Mutating a nanobody against the toxin RelE

The target is the bacterial addiction module toxin RelE: MRIVGRDKLDEFCRAHADSRNWISNWIADTKSASWWSPQDIKAQYATASFLAENRVIFNVKGNRYRMEVLVAYNTGVVIIRWIGTHAEYTKRLS

The starting nanobody (numbered sequentially along the chain, like the target): QVQLVESGGGLVRTGGSLRLSCAASGSLSDDYEFKWYRQAPGLQREWIATITSEGIIIYASSVEGRFTGSRENEETVYLYLNNLEPEDTAVYYCEVYDWDTDASYWGQGTQVTVSS

Backbone model:
């Protein structure tokens, strides 16, 4: 997959150093992955949530952080839309 | 505040084409996206496409290959409707979602009617 919007991850890692290794591994794994459907992501990230409109939520560092992406399965693109704490994510939902 | 105006809807015969436009007025942040939706009578609103501020376009599988999105500029997007069928008859809506403010703005919709 090609990743777009990595600036959000770089900024988050500066503010949340404990997330750096997980995010680095996710970037490497995603770049080498070929996701054609939500099932391909689920097979690699069992705790991922699949929302409408090609949105996917990853659990970062267990349940500490959330990352929302858009996935263009037909073009092999993953777009970083948002990353934050569990509390910030819950506030966005209300 | 952001206001959205959809235009370009109308009556067209089966197999015809239309171009919808969505124009935003007001202040957008640097991190936003345009989305296209449609709603036929008695049905739930259906997502059609997302057009990111980076110019990446994501389509729902239901319209893949027939509909094409494009971005004219930061405030205006198009949706090209090709090979239209009666089942494409709906009100077509534009949304802008601003990721910096978590704000959602909607247009009033534009009617598309496809006759057999």
């Amino acid at each position: 997959m090609r990743i777009v919007g990595r600036d959000k991850l770089d900024e988050f890692c500066r503010a949340h150093a404990d997330s750096r290794n997980w995010i680095s591994n996710w970037i490497a794994d995603t770049k080498s992955a070929s996701w054609w459907s939500p099932q391909d992501i689920k097979a690699q990230y069992a705790t991922a949530s699949f929302l409408a409109e090609n949105r996917v939520i990853f659990n970062v560092k267990g349940n500490r952080y959330r990352m929302e992406v858009l996935v263009a399965y037909n073009t092999g693109v993953v777009i970083i839309r948002w990353i934050g704490t569990h509390a910030e994510y819950t506030k966005r939902l209300s | 505040q952001v206001q959205l105006v959809e235009s370009g809807g109308g009556l067209v015969r089966t197999g015809g084409s239309l171009r919808l436009s969505c124009a935003a007025s007001g202040s957008l942040s640097d991190d936003y996206e345009f989305k296209w939706y449609r709603q036929a009578p008695g049905l739930q609103r259906e997502w059609i496409a997302t057009i990111t501020s980076e110019g990446i376009i994501i389509y729902a599988s239901s319209v893949e290959g027939r509909f094409t999105g494009s971005r004219e500029n930061e405030e205006t997007v198009y949706l090209y409707l090709n090979n239209l069928e009666p089942e494409d008859t709906a009100v077509y809506y534009c949304e802008v979602y601003d990721w910096d403010t978590d704000a959602s703005y909607w247009g009033q919709g534009t009617q598309v009617t496809v006759s057999s």

All structures and binding outcomes described here were predicted by computation, and none was measured in an experiment.

Step 1 made the mutation D102K in the binder's CDR3, where the aspartate had lain against the target's R92 and formed a salt bridge with it. Predicted affinity was essentially unchanged. The lysine still packed against R92 without the bridge, while smaller contacts shifted elsewhere. Since reversing the charge cost nothing overall, that ion pair was probably worth little. The starting sequence remained the working design.

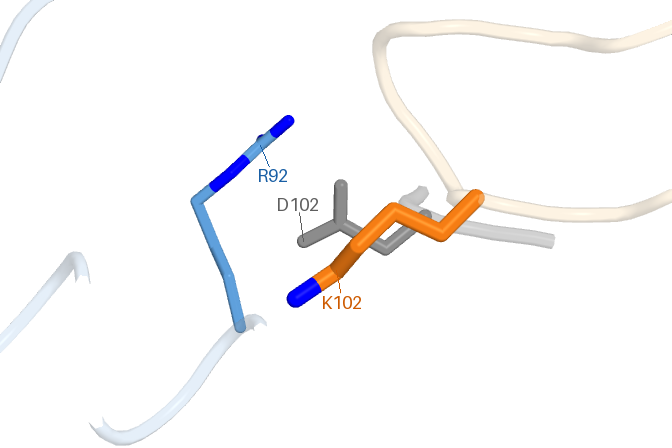
D102K beside the target's R92, with the old side chain in gray, the new one in orange and target residues in blue. These views use one predicted model apiece and draw its polar contacts as dashes; the text goes by what most predictions agree on, which may be fewer bonds.

Step 2 was Y32E, at a CDR1 tyrosine that only grazed the target's R81. The modelled interaction got weaker, and the variant had no reliable binding pose. So marginal a contact does not explain the loss, though the ring may have supported the shape of its loop. The tyrosine stayed.

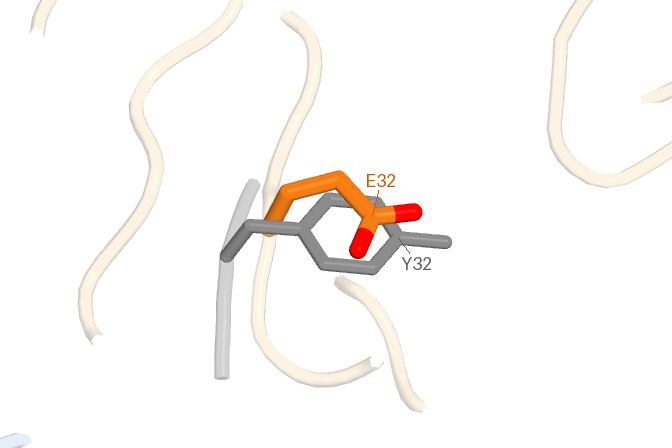
Y32E, with no target residue close enough to be drawn.

Step 3 combined T50S+I58Y in CDR2. The threonine had brushed the target's L70, and the isoleucine had packed against the target's N54 and L70. A large predicted loss followed, and the complex could not be modelled with confidence. The tyrosine may have been too bulky, but the two effects could not be separated. Both mutations were dropped.

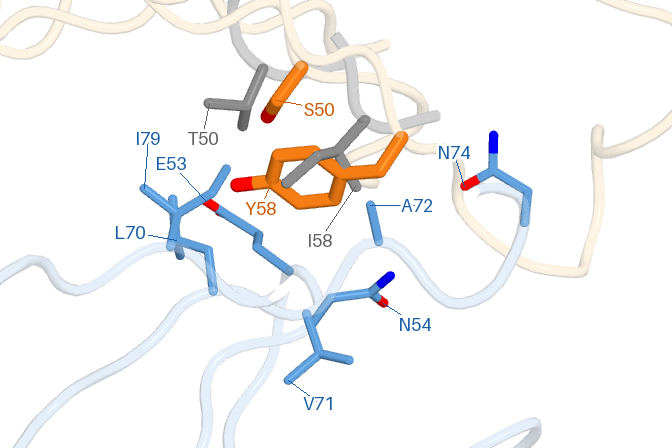
T50S+I58Y near the target's N54, L70, A72 and I79.

In step 4, W99Q replaced a CDR3 tryptophan that rested on the target's E68, R81 and W82. Predicted affinity was lower, with no dependable pose, and the tryptophan was retained. An indole ring offers a broad, flat face to an arginine and its neighbors, which a flexible glutamine probably could not reproduce.

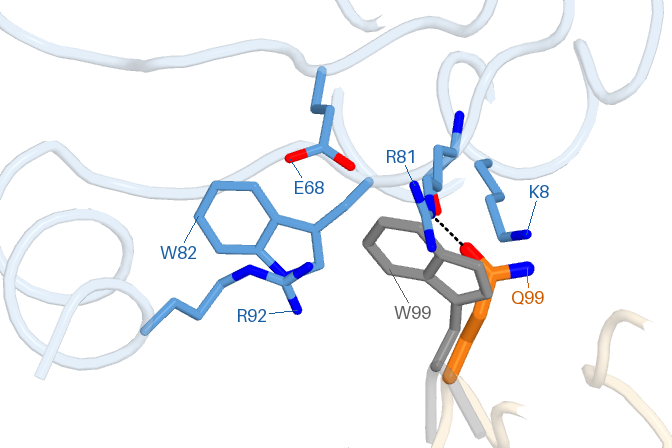
W99Q among the target's E68, R81, W82 and R92.

Step 5 tried E33M in CDR1, where the glutamate had formed a salt bridge with the target's R81. The modelled interaction was about as strong as before. Methionine made only glancing contact with L70 and R81, and the binder's framework residue E64 came to rest on the target's N74. The glutamate's bridge apparently added little, or the new contact offset its removal. The working design did not change.

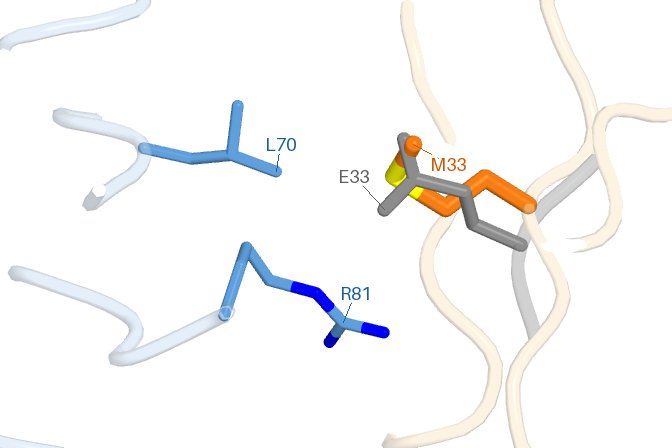
E33M next to the target's L70 and R81.

Step 6 was I58W, at the CDR2 isoleucine lying against the target's N54 and L70. Predicted affinity was much lower, and no trustworthy pose emerged. This mutation came alone, so it suggested that the site lacked room for a large ring, which would also fit step 3. Isoleucine was kept.

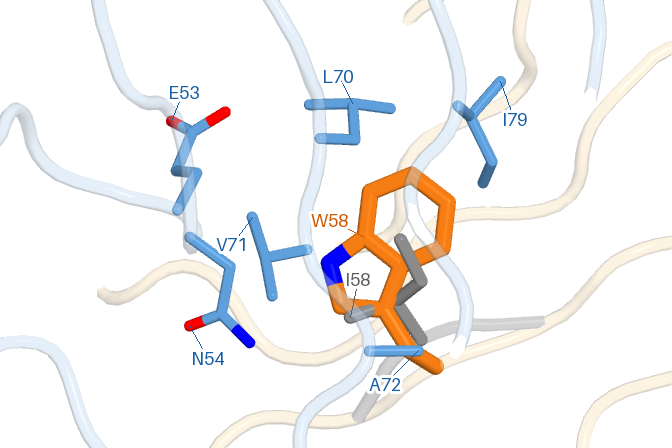
I58W laid onto the earlier design's pose, near the target's N54, L70, A72 and I79.

Step 7 paired E33Y+T50I, changing the glutamate bridged to the target's R81 and the threonine at the edge of the target's L70. The result was a large predicted loss, leaving the pose uncertain, and the pair was discarded. Removing the charge at position 33 had been tolerated in step 5, so added bulk at one or both positions was the likelier cause.

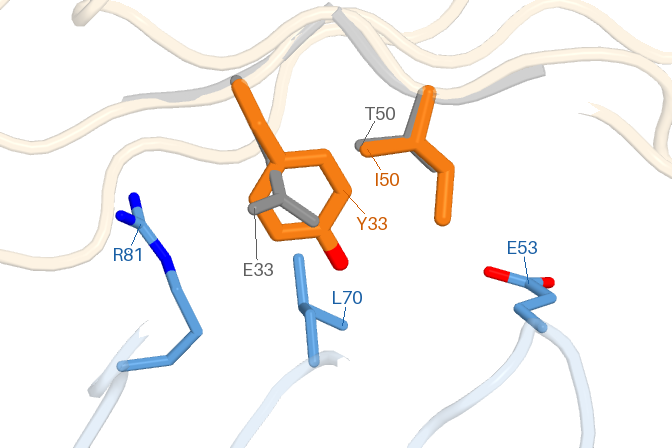
E33Y+T50I laid onto the earlier design's pose, beside the target's E53, L70 and R81.

Step 8 introduced D102N at the CDR3 aspartate that packed and paired with the target's R92. It brought a predicted gain. The asparagine still lay against R92 and now hydrogen bonded to its backbone, while the binder's Y97 and the backbone of its W99 also gained hydrogen bonds to R92. Unlike a charged carboxylate, an amide can donate a hydrogen bond, and this may have helped the loop settle around the arginine. D102N entered the working design.

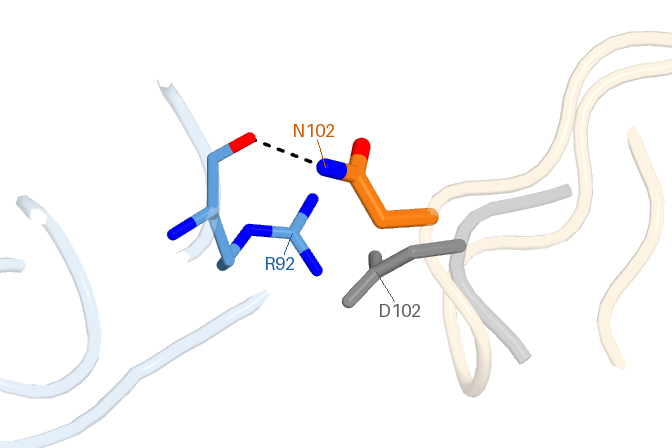
D102N beside the target's R92.

Step 9 made I58N, putting a polar side chain where isoleucine had packed on the target's N54 and L70. The modelled interaction became weaker. The asparagine hydrogen bonded to the target's N54 and V71 backbone and packed against N54 and A72, but no longer against L70. Elsewhere, the binder's I56 lost the target's V4, and its E64 and Y97 lost hydrogen bonds to the target's N74 and R92. The new polar bonds seemingly could not repay the lost nonpolar packing, and I58 stayed.

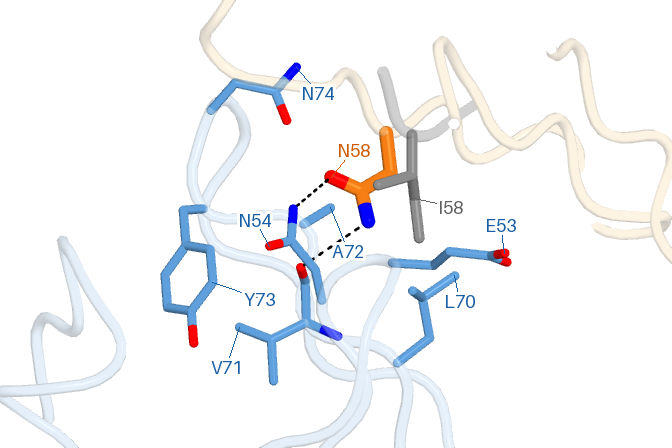
I58N among the target's N54, L70, V71 and A72.

Step 10 combined N102T+A103E in CDR3. The asparagine had packed on the target's R92 and bonded to its backbone, whereas the alanine had no lasting contact with the target. Predicted affinity was higher, and both mutations joined the working design. Yet the threonine only skimmed R92, the glutamate made no stable contact, and the binder's Y97 lost its bond to R92 as its W99 left the target's W82. These contacts do not account for the gain, and neither mutation could be credited individually.

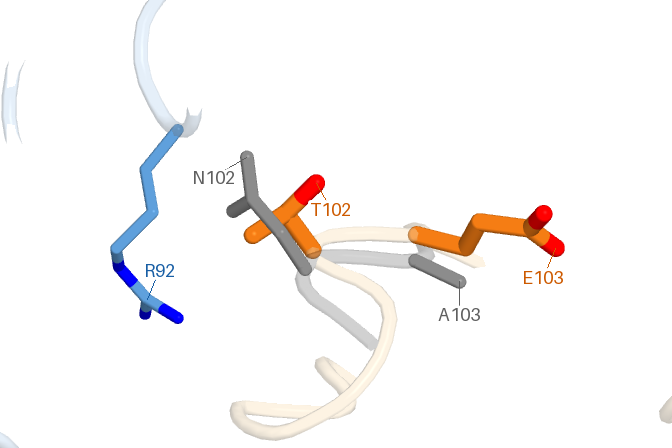
N102T+A103E near the target's R92.

In step 11, T102Y replaced the threonine that lightly touched the target's R92. There was no appreciable change in predicted affinity. The tyrosine packed against the target's W82 and R92 and hydrogen bonded to W82. The binder's W99 gained packing on both but lost its backbone hydrogen bond to R92, so the changes may have cancelled out. Threonine remained.

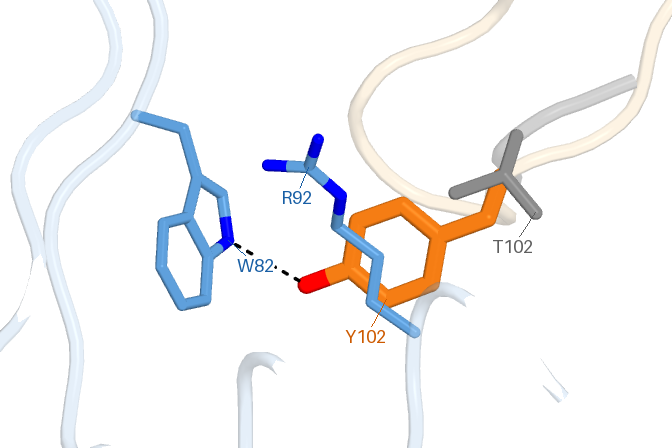
T102Y beside the target's W82 and R92.

Step 12 tested I58L, at an isoleucine that by then contacted the target's N54, L70 and A72. The modelled interaction held roughly level. Leucine kept N54 and A72 and exchanged L70 for V71. Having the same size and nonpolar character, it probably filled the space about equally well. The working design kept isoleucine.

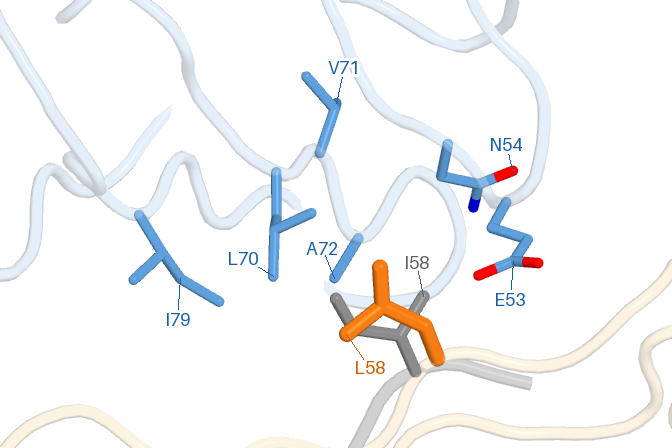
I58L among the target's N54, L70, V71 and A72.

Step 13 made T52F+E54R in CDR2. The threonine had lain just within reach of the target's L70 and R81, and the glutamate had packed on the target's V4 and formed a salt bridge with R81. Predicted affinity was far lower. The phenylalanine packed against L70, I79 and R81, but the new arginine only brushed V4 and G5, and the bridge was gone. Charge repulsion from R81, crowding by the ring, or both could have been responsible. Neither mutation was kept.

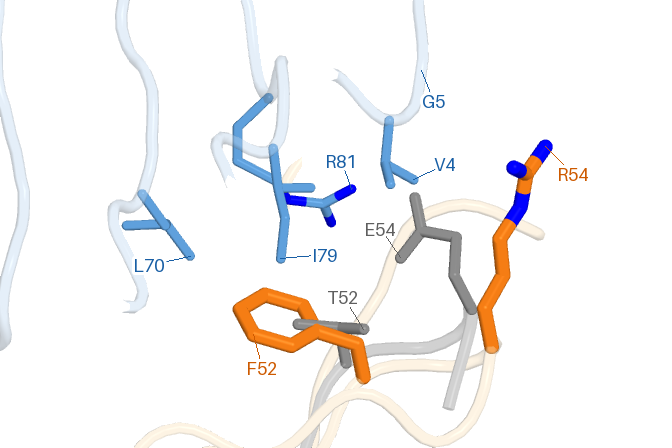
T52F+E54R near the target's V4, G5, L70, I79 and R81.

Step 14 joined I58L+W99F. The isoleucine had contacted the target's N54, L70 and A72, while the tryptophan had packed on the target's E68 and R81 and bonded through its backbone to R92. The modelled interaction got much weaker, and the pair was set aside. Leucine preserved the isoleucine's contacts, but phenylalanine retained only R81. Because I58L alone had been neutral, W99F was the probable cause. Together with step 4, this suggested that the site needed the full breadth of the indole.

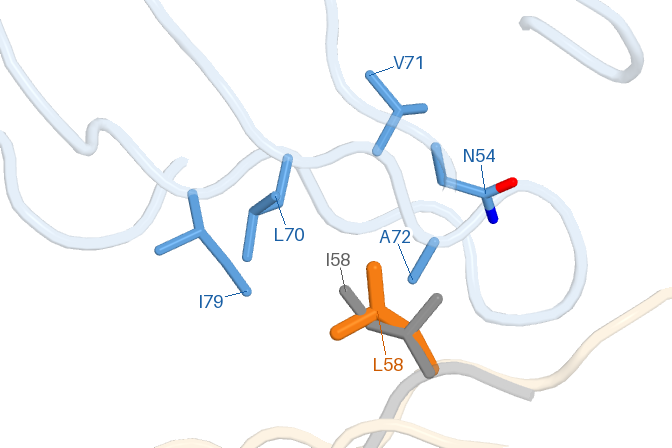
I58L, from the I58L+W99F pair, beside the target's N54, L70 and A72.

Step 15 was I56L+I58L, at CDR2 isoleucines that packed on the target's V4 and I79, and on its N54, L70 and A72, respectively. This gave a predicted loss. L56 kept the same partners, while L58 held N54 and A72 but not L70. Step 12 pointed toward I56L or the combination as the cause, perhaps through a poorer fit of leucine's differently branched shape, though the contacts did not settle it. Both isoleucines stayed.

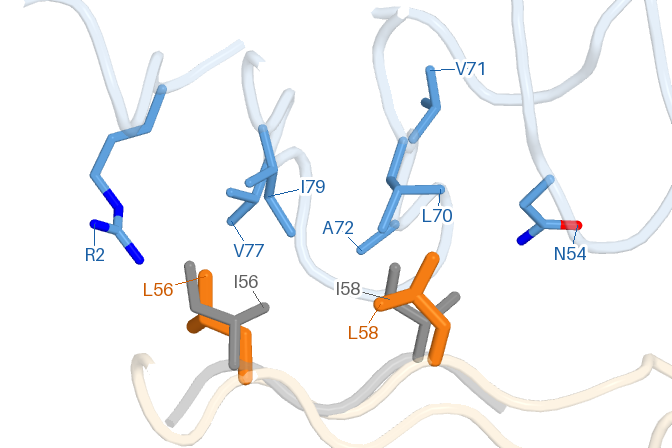
I56L+I58L near the target's N54, L70, A72, V77 and I79.

Step 16 shortened a CDR1 side chain with E33D. In the working design of that point, the glutamate made only faint contact with the target's L70 and R81. The modelled interaction got stronger. Aspartate formed a salt bridge with R81, probably because its shorter, less flexible side chain held the charge in a better place. That would also fit step 5, where the longer glutamate had proved dispensable. E33D was carried forward.

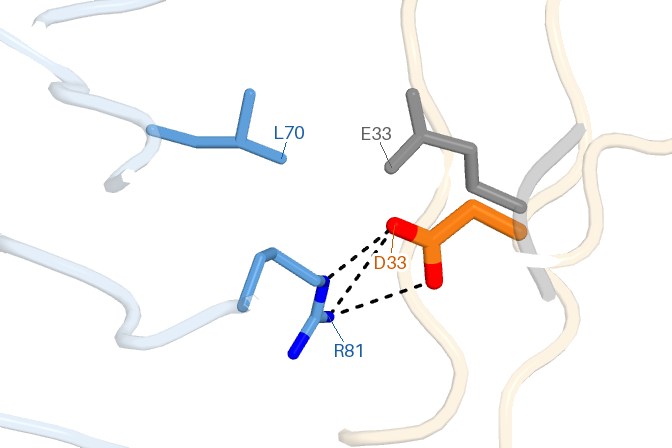
E33D beside the target's L70 and R81.

Step 17 combined E54Y+I58S in CDR2. The glutamate had rested on the target's V4 and paired with its R81, and the isoleucine had packed on the target's N54, L70 and A72. The predicted loss was large, and no convincing pose was found. A salt bridge partner and a nonpolar anchor had been removed together, so either could have mattered. The working design stayed as it was.

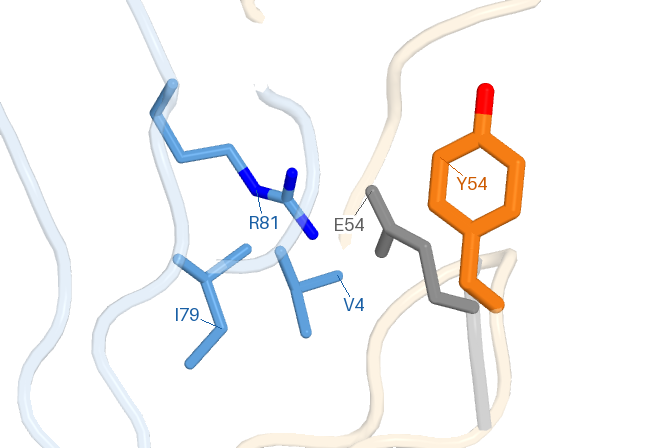
E54Y, from the E54Y+I58S pair, laid onto the earlier design's pose near the target's V4, I79 and R81.

Step 18 made D100S, at a CDR3 aspartate with only a marginal contact to the target's R92. Predicted affinity came out higher, and the serine was adopted. It touched R92 just as lightly, so the contacts offered no explanation. An effect on the loop's shape or charge was possible.

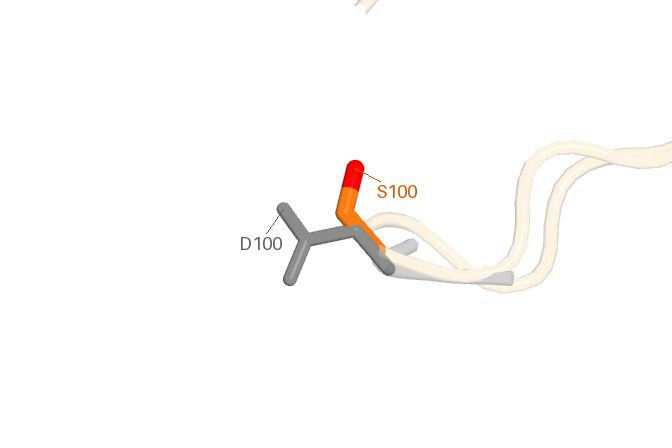
D100S, with no target residue near enough to be drawn.

Step 19 tried T52Y in CDR2, where the threonine now packed against the target's R81. A large predicted loss resulted, and threonine was kept. The tyrosine reached the target's V4, I79 and R81, but the binder's E54 lost its salt bridge with R81. The ring had probably crowded out that pairing, and similar crowding may have contributed in step 13.

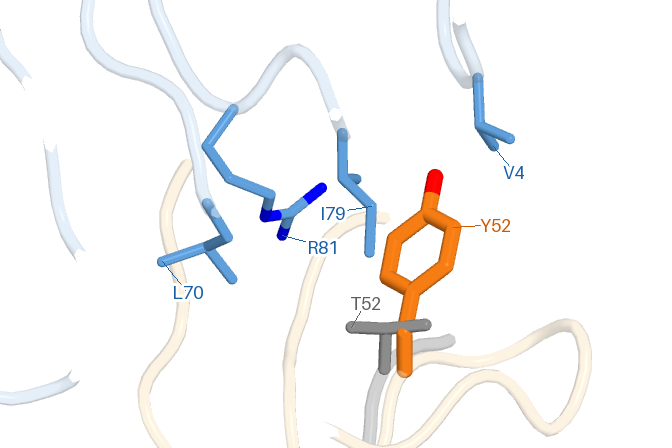
T52Y among the target's V4, L70, I79 and R81.

The best design overall carried E33D+D100S+D102T+A103E relative to the start, with a much higher predicted affinity and a confidently modelled interface: QVQLVESGGGLVRTGGSLRLSCAASGSLSDDYDFKWYRQAPGLQREWIATITSEGIIIYASSVEGRFTGSRENEETVYLYLNNLEPEDTAVYYCEVYDWSTTESYWGQGTQVTVSS

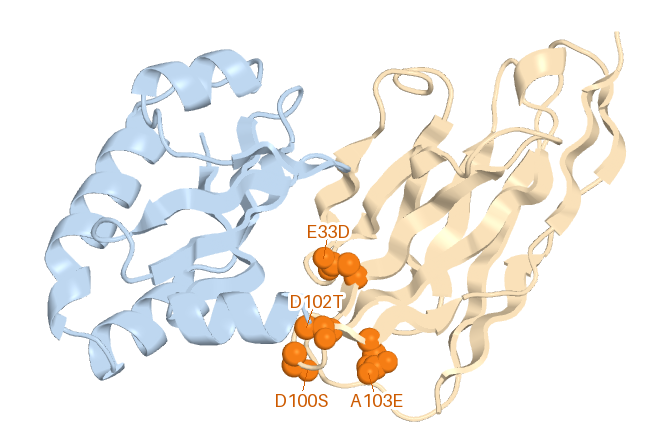
The whole final complex, with the target in pale blue, the binder in pale orange and the side chains that differ from the start as orange spheres.

Taken together, the predictions favored a binder that surrounded the target's R81. This took a short acidic side chain at binder position 33, glutamate at 54, a small residue such as threonine at 52, and tryptophan at 99, which also covered the target's E68 and L70. Glutamate 54 was only changed in pairs, so its importance was less certain. On the neighboring nonpolar surface, the predictions favored isoleucine at 56, against the target's V77 and I79, and isoleucine or leucine at 58, against the target's N54, L70 and A72.

Near the target's R92, no salt bridge appeared necessary, and the preferred loop had neutral polar residues at 100 and 102, along with glutamate at 103. The remaining contacts were never tested by mutation: the binder's D31 paired with the target's K8, its K35, Y37 and W47 met the target's E53 and N54, and its E64 bonded to the target's N74. The predictions argued against large rings at 52 or 58, a polar side chain at 58, a smaller residue at 99 and glutamate in place of Y32. Extra contacts at one position were no sure route to a predicted gain, particularly when they came at the expense of contacts elsewhere.